# Substitutions in a helical minibinder against the antitoxin HigA

The surface that this binder covers on HigA, an addiction module antidote protein from Pseudomonadota, runs from an N-terminal loop across a helix rich in serine and alanine to a short turn and the helix that follows it. The binder has 68 residues and lays two helices against this surface. All structures and binding outcomes described here are computed predictions, and none comes from an experiment.

Target sequence: MPEMFDPPHPGSSLASARDALNLSAEQFASNLSVSSKSISQVIRGEAPITPELAVKFTSAISGPDSAMWLRMQATYDDWQRKHHNPQEL

Starting binder: PKEIIKKILKKIIEILDEIFYPINTYLQVKKKKSKGKNKKKIKKIIVKVIKIYIKITRKLKKIIDLLN

Folding the sequences together gives this model.
Amino acid sequence: MPEMFDPPHPGSSLASARDALNLSAEQFASNLSVSSKSISQVIRGEAPITPELAVKFTSAISGPDSAMWLRMQATYDDWQRKHHNPQEL
Amino acid sequence: PKEIIKKILKKIIEILDEIFYPINTYLQVKKKKSKGKNKKKIKKIIVKVIKIYIKITRKLKKIIDLLN
Repeated sequence: MPEMFDPPHPGSSLASARDALNLSAEQFASNLSVSSKSISQVIRGEAPITPELAVKFTSAISGPDSAMWLRMQATYDDWQRKHHNPQEL
Repeated sequence: PKEIIKKILKKIIEILDEIFYPINTYLQVKKKKSKGKNKKKIKKIIVKVIKIYIKITRKLKKIIDLLN
């Protein structure tokens, strides 16, 4: 159980997967069947990984399944809610 | 027979997923907290870990597909 860490947006893991596949930004977006803009927003931490995107990531990357991508997003969202606004509703 | 082998391979993939998740999470956090040369080192480690994970899971899934 991680106790004192600030998980990065799952876009960091997505960028690492692109690098692991040795793909350009355009090739990566094409392989995922999403626009380059949508992927860039997720990688920069400006947009969340939705269930629809998670399915596309799983189809193209083969490593992490959609549940794992969504788990990464949920962990980030949960940590952000608790630690940016710890007493906020 | 083929069904037993498929079940074993699917279990291995599940185990790999459960090993990969905490390792990747730890390394991504470590990368976020690092700067300069250390960050580049950690980034290279992450890429290598993901390459190995993708390669293994693809091979296992391809074998499962051949058993269908």

Each round makes substitutions in the baseline, the best binder so far, and is compared with it. Substitutions carry forward only when the variant ranks better.

## The flanks of the interface

In round 1, D17I/Q28S ranks worse than the starting design. Binder I17 replaces a like-charge approach to target D65 with a packing contact. The short S28 still touches target P8 but gives up the glutamine's contact with S12 and hydrogen bond to S16, and binder E18 loses its salt bridge to target R71. These losses may outweigh any relief of repulsion.

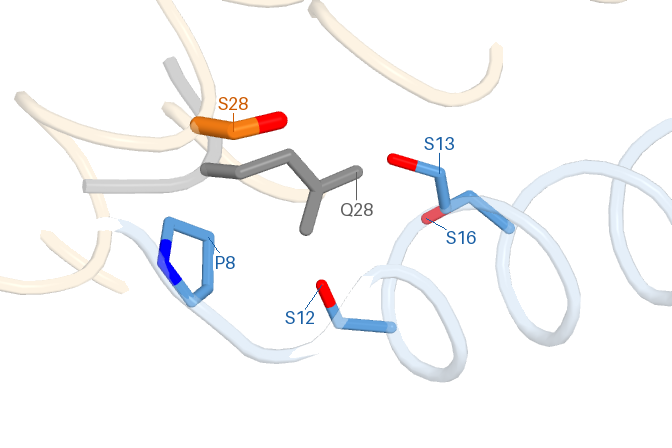
Q28S beside target P8, S12, S13 and S16, with the old side chain in gray, the new one in orange and target residues in blue. Throughout, dashed lines are the polar contacts of just the one model drawn; the discussion ignores those that don't recur across predictions.

Round 2 tests T25R/K61I, and predicted affinity is lower. Binder position 25 only grazes HigA with either side chain. Isoleucine cannot supply the hydrogen bond from binder K61 to the backbone of target S62, a plausible cost, although the two effects are not separated.

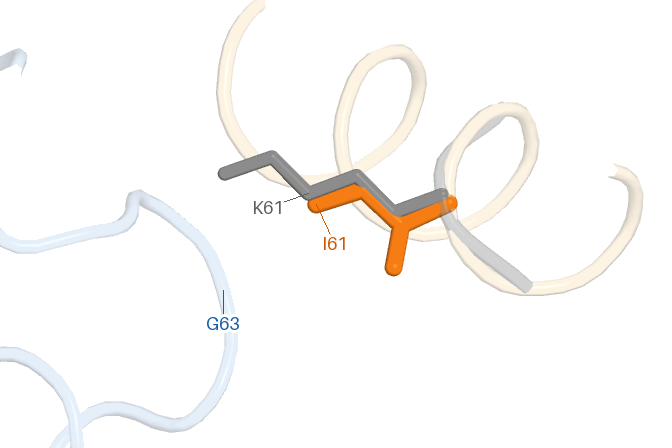
K61I near target G63, with the old binder laid onto the new pose.

K33R, in round 3, ranks about the same. Binder K33 brushes target M4 and F5, whereas arginine rests against F5 to no evident benefit.

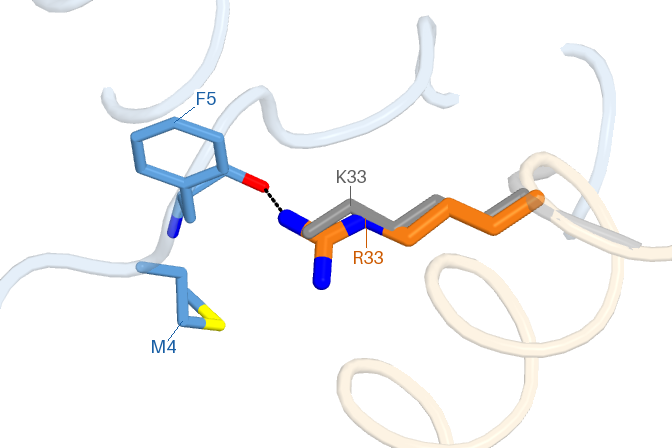
K33R with target M4 and F5.

With K33Y in round 4, predicted affinity is essentially unchanged. The tyrosine lies against target D6 and hydrogen-bonds to it. Contacts from this position may be too exposed to solvent to add much.

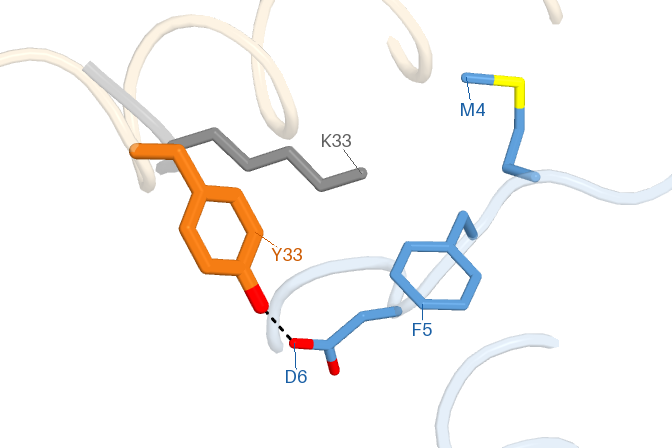
K33Y with target M4, F5 and D6.

Round 5 introduces F20L/Y21R, which ranks worse. In the baseline, both binder rings lie on target M68, and Y21 also meets target R71 and M72 and hydrogen-bonds to T75. Leucine makes no lasting contact, and arginine brings a positive charge close to target R71. Lost packing and repulsion probably both contribute.

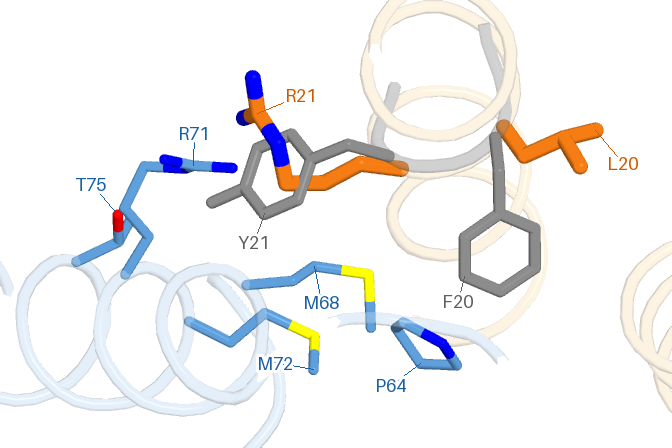
F20L/Y21R with target P64, M68, R71, M72 and T75.

## The second binder helix and the target backbone

In round 6, K51R/T57I ranks far better and becomes the baseline. Binder R51 keeps the lysine's contact with target A20 and adds a hydrogen bond to its backbone. Binder I57 settles on target G63, which threonine scarcely reaches; glycine leaves room for a larger nonpolar group to approach the main chain. Hydrogen bonds also appear from binder K31 to target S12 and from binder R58 to the backbone of target A60. The gain cannot be assigned to either substitution alone.

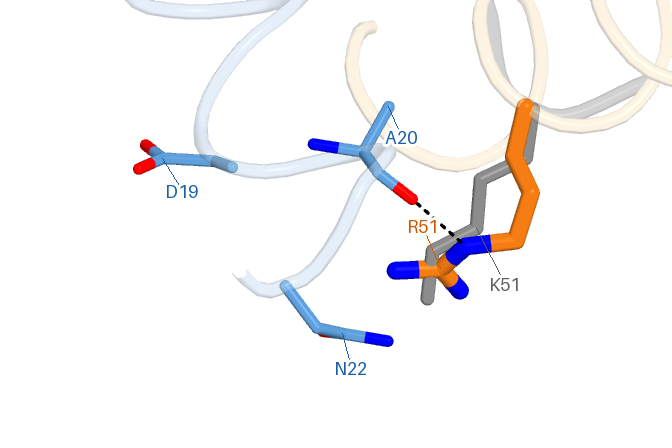
K51R with target D19, A20 and N22.

R51V lowers predicted affinity in round 7. Valine still touches target A20 but cannot bond to its backbone, and binder R58 and K61 lose their backbone bonds to target A60, I61 and S62. A long hydrogen-bond donor at binder position 51 may help to seat this helix.

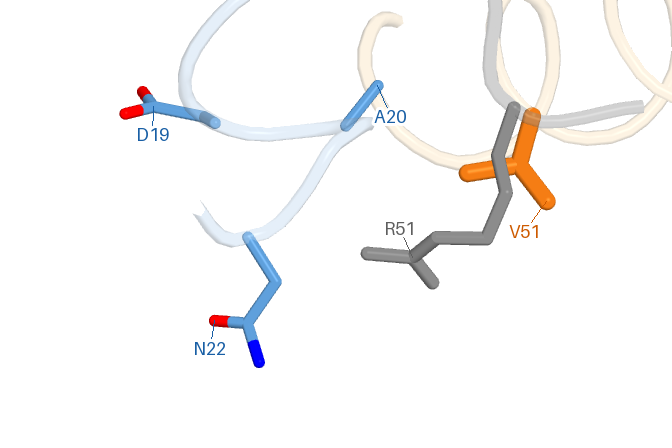
R51V with target D19, A20 and N22.

## Polar and aromatic positions across both helices

Round 8 makes the substitution Y21F, and the variant ranks worse. The ring lies against target M68, R71 and M72, but the hydrogen bond to T75 goes with the hydroxyl. Packing alone appears insufficient here.

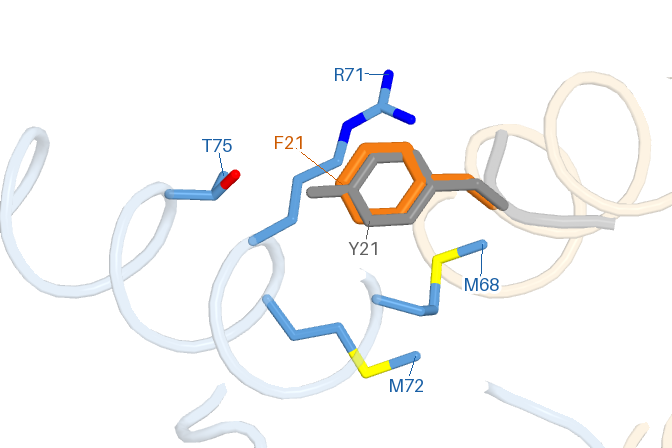
Y21F with target M68, R71, M72 and T75.

K41I leaves the ranking much as it is in round 9. Neither side chain at this site on the second binder helix makes a persistent contact with HigA.

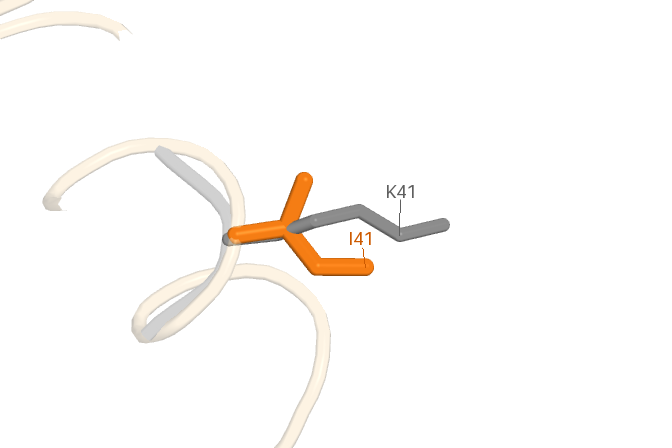
K41I, with no target residue close enough to be drawn.

For K32R/K61A, in round 10, predicted affinity is lower. Binder R32 preserves the salt bridge and backbone hydrogen bond with target D6, though it leans on D6 in place of P8. Binder A61 loses the bond to the backbone of target S62, and the bonds that binder K31 and R58 gain in round 6 disappear. Both variants lacking K61 thus fare worse, but each carries a second substitution.

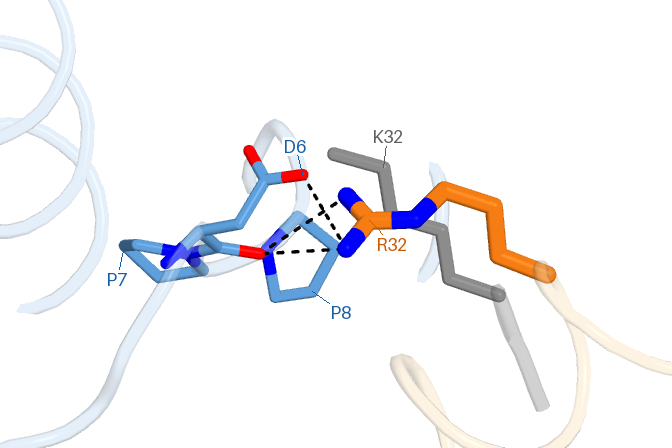
K32R with target D6, P7 and P8.

V47N ranks worse in round 11. Asparagine touches target D19 and A20 just as valine does, and a polar amide probably suits the alanine methyl less well. Elsewhere, binder K31 gains a bond to target S16, while binder R58 and K61 lose those to target A60 and S62.

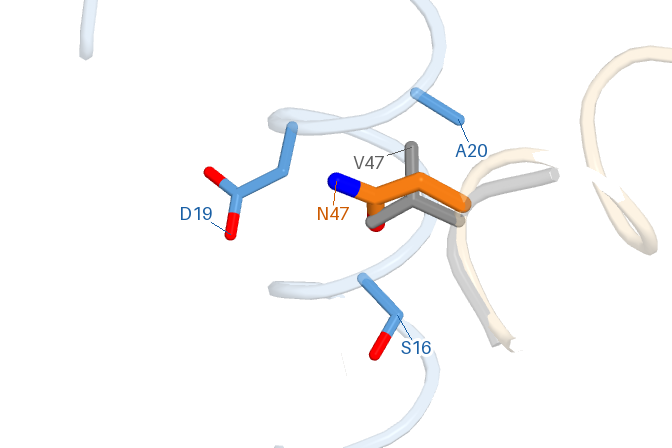
V47N with target S16, D19 and A20.

Round 12 brings Q28F, and predicted affinity is far lower. Binder Q28 hydrogen-bonds to target S12 and S16. Phenylalanine covers target P8, S12 and S13 but offers the serine hydroxyls no partner. Binder F20 also leaves target M68, and binder K32 leaves target P8, suggesting that the ring disturbs the fit of the first helix.

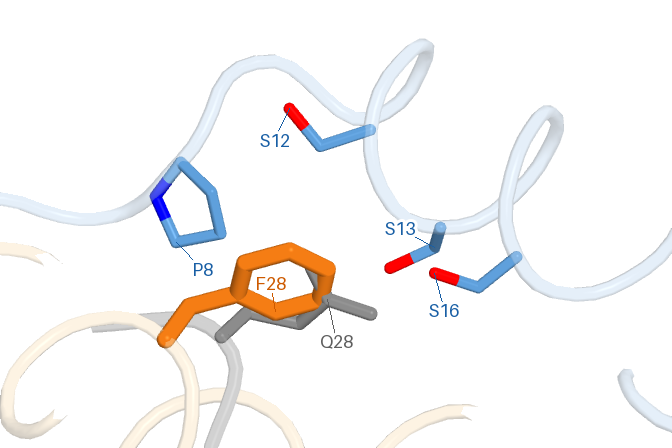
Q28F with target P8, S12, S13 and S16.

The F20I/T25Y variant of round 13 ranks worse. Binder I20 retains contact with target M68, and Y25 reaches target P7 where threonine has no stable partner. Binder R51 gains a backbone bond to target D19, while binder K31 and Y53 lose bonds to target S12 and G63, respectively. These mixed changes point to no clear cause.

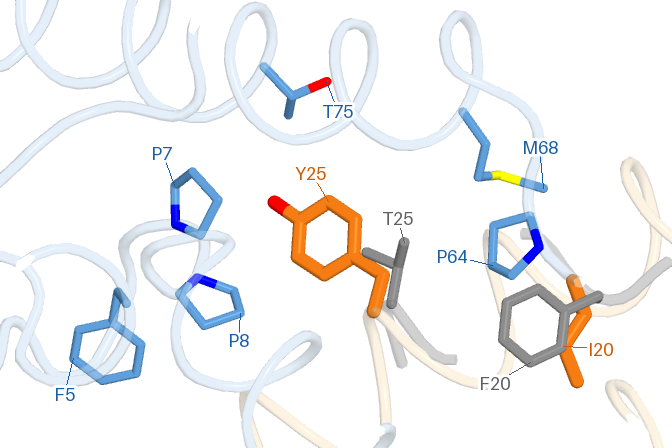
F20I/T25Y with target F5, P7, P8, P64, M68 and T75.

In round 14, N24Y/K32Y ranks far worse. In the baseline, binder N24 hydrogen-bonds to target S13, and binder K32 pairs with target D6 and rests on P8. The variant cannot be placed reliably on HigA, so its contacts are unknown. Replacing a compact amide and a positive charge with bulky rings may remove anchors that the pose depends on.

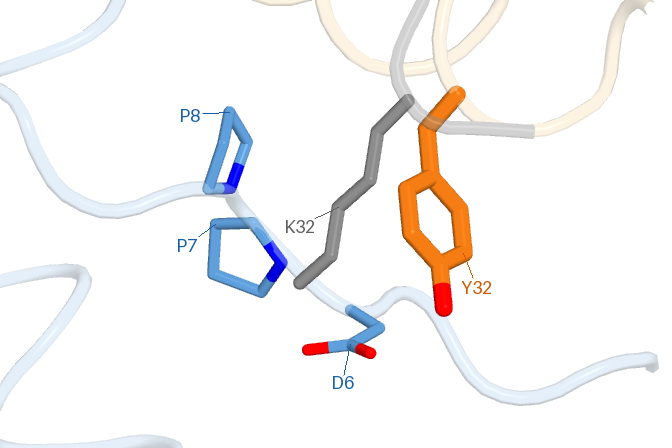
K32Y with target D6, P7 and P8, with the variant laid onto the earlier design's pose.

V29T, in round 15, has little effect on predicted affinity. Valine's contact with target F5 gives way to glancing contacts with M4, P7 and P8. The bond from binder K31 to target S12 is also lost, so its absence is unlikely by itself to explain other rounds.

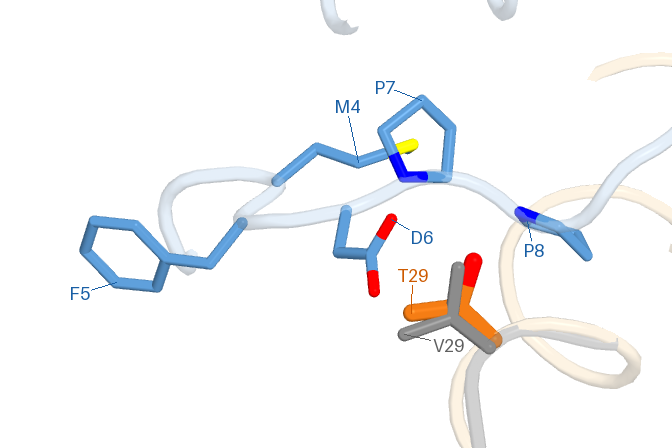
V29T with target M4, F5, D6, P7 and P8.

Y21D ranks about level with the baseline in round 16 and is not carried forward. Aspartate keeps contact with target M68 and trades the bond to T75 for a salt bridge with R71. Binder R51 gains a backbone bond to target D19, and binder K31 loses its bond to target S12. Taken with the phenylalanine and arginine variants, this suggests that position 21 needs a favorable polar interaction more than a ring.

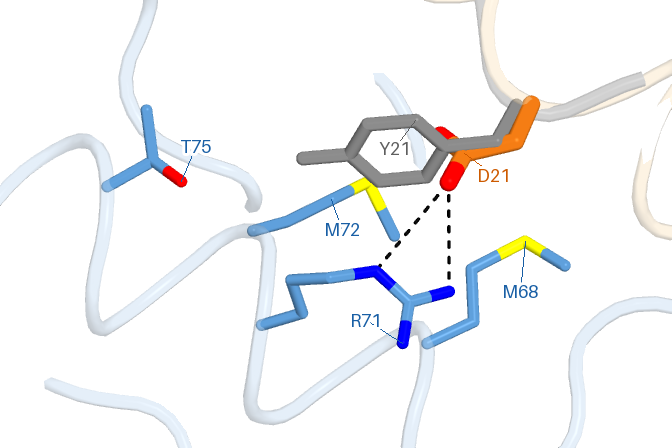
Y21D with target M68, R71, M72 and T75.

## Around the target turn and its neighboring helices

Round 17 combines F20W/R51I and gives far lower predicted affinity. Tryptophan extends from target M68 onto P64 and M72, while isoleucine touches target A20 without the backbone bond. Binder Q28 and K31 lose their bonds to target S12, and binder K32 comes away from target P8. Round 7 suggests that losing R51 explains part of the drop; the large indole may also displace the first helix.

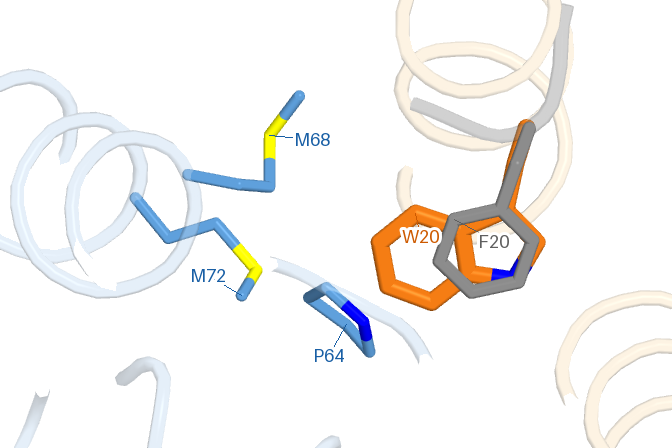
F20W with target P64, M68 and M72.

With R58K in round 18, the ranking is about the same. Lysine stays against target S62 but lacks the arginine's hydrogen bonds to the backbone of target A60 and I61. Those bonds therefore seem dispensable, at least while a long cationic side chain remains.

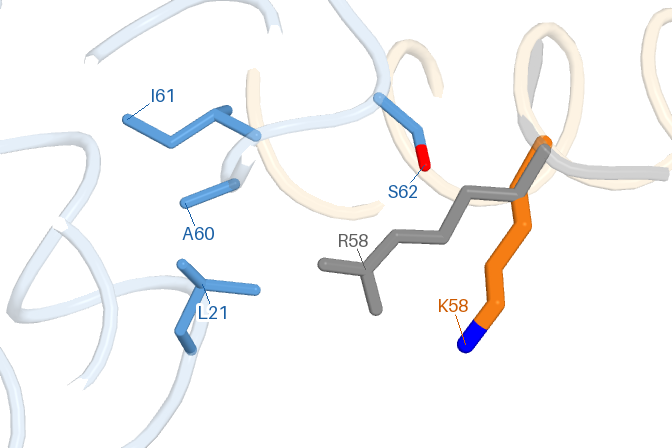
R58K with target L21, A60, I61 and S62.

I50F gives higher predicted affinity in round 19 and is kept. Isoleucine lies on target S16, A17 and A20. Phenylalanine gives up A20 but reaches target S13 and P64, spanning the serine-rich helix and the turn. The small target side chains there probably leave room for a flat ring. Binder K33 also gains a hydrogen bond to the backbone of target M4.

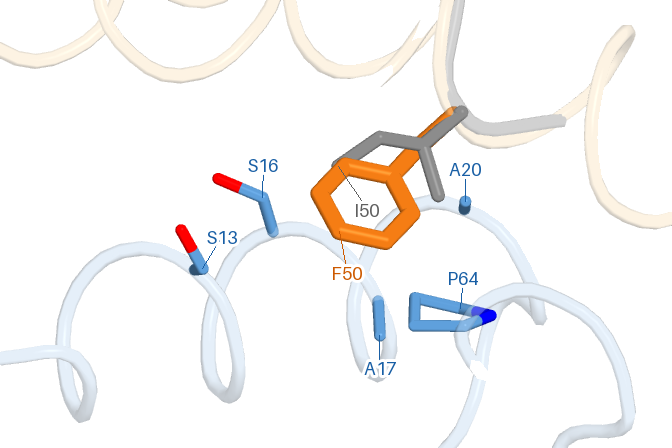
I50F with target S13, S16, A17, A20 and P64.

## The interface as a whole

The best design carries I50F/K51R/T57I. It ranks far better than the starting binder, and its interface is predicted with confidence.

Final binder: PKEIIKKILKKIIEILDEIFYPINTYLQVKKKKSKGKNKKKIKKIIVKVFRIYIKIIRKLKKIIDLLN

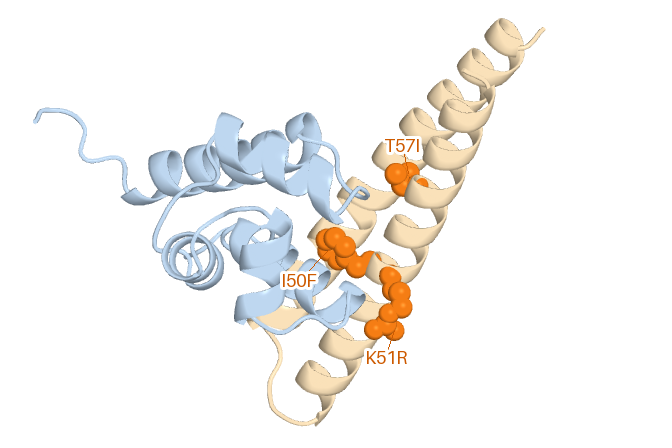
The final complex, with HigA in pale blue, the binder in pale orange and the side chains of I50F/K51R/T57I as orange spheres.

On the second binder helix, the predictions favor nonpolar groups over HigA's small residues, together with long donors for its backbone. This means an aromatic ring at 50 between target A17 and P64, valine over asparagine at 47, and arginine at 51 for the backbone of target A20. Isoleucine at 57, on target G63, is supported only in combination with R51. Lysine at 61 appears worth keeping, while 58 accepts lysine or arginine.

On the first binder helix, they favor polar matching: glutamine at 28 for target S12 and S16, and at 21 either tyrosine for target T75 or aspartate for target R71. Paired substitutions lend weaker support to keeping binder F20 on target M68, N24 on target S13 and K32 on target D6. Binder positions 29, 33 and 41 tolerate the changes tried.

The predictions disfavor bulky rings in place of the amides that face the target serines, branched aliphatic residues at binder position 51, a purely nonpolar ring at 21 and, probably, a positive charge next to target R71.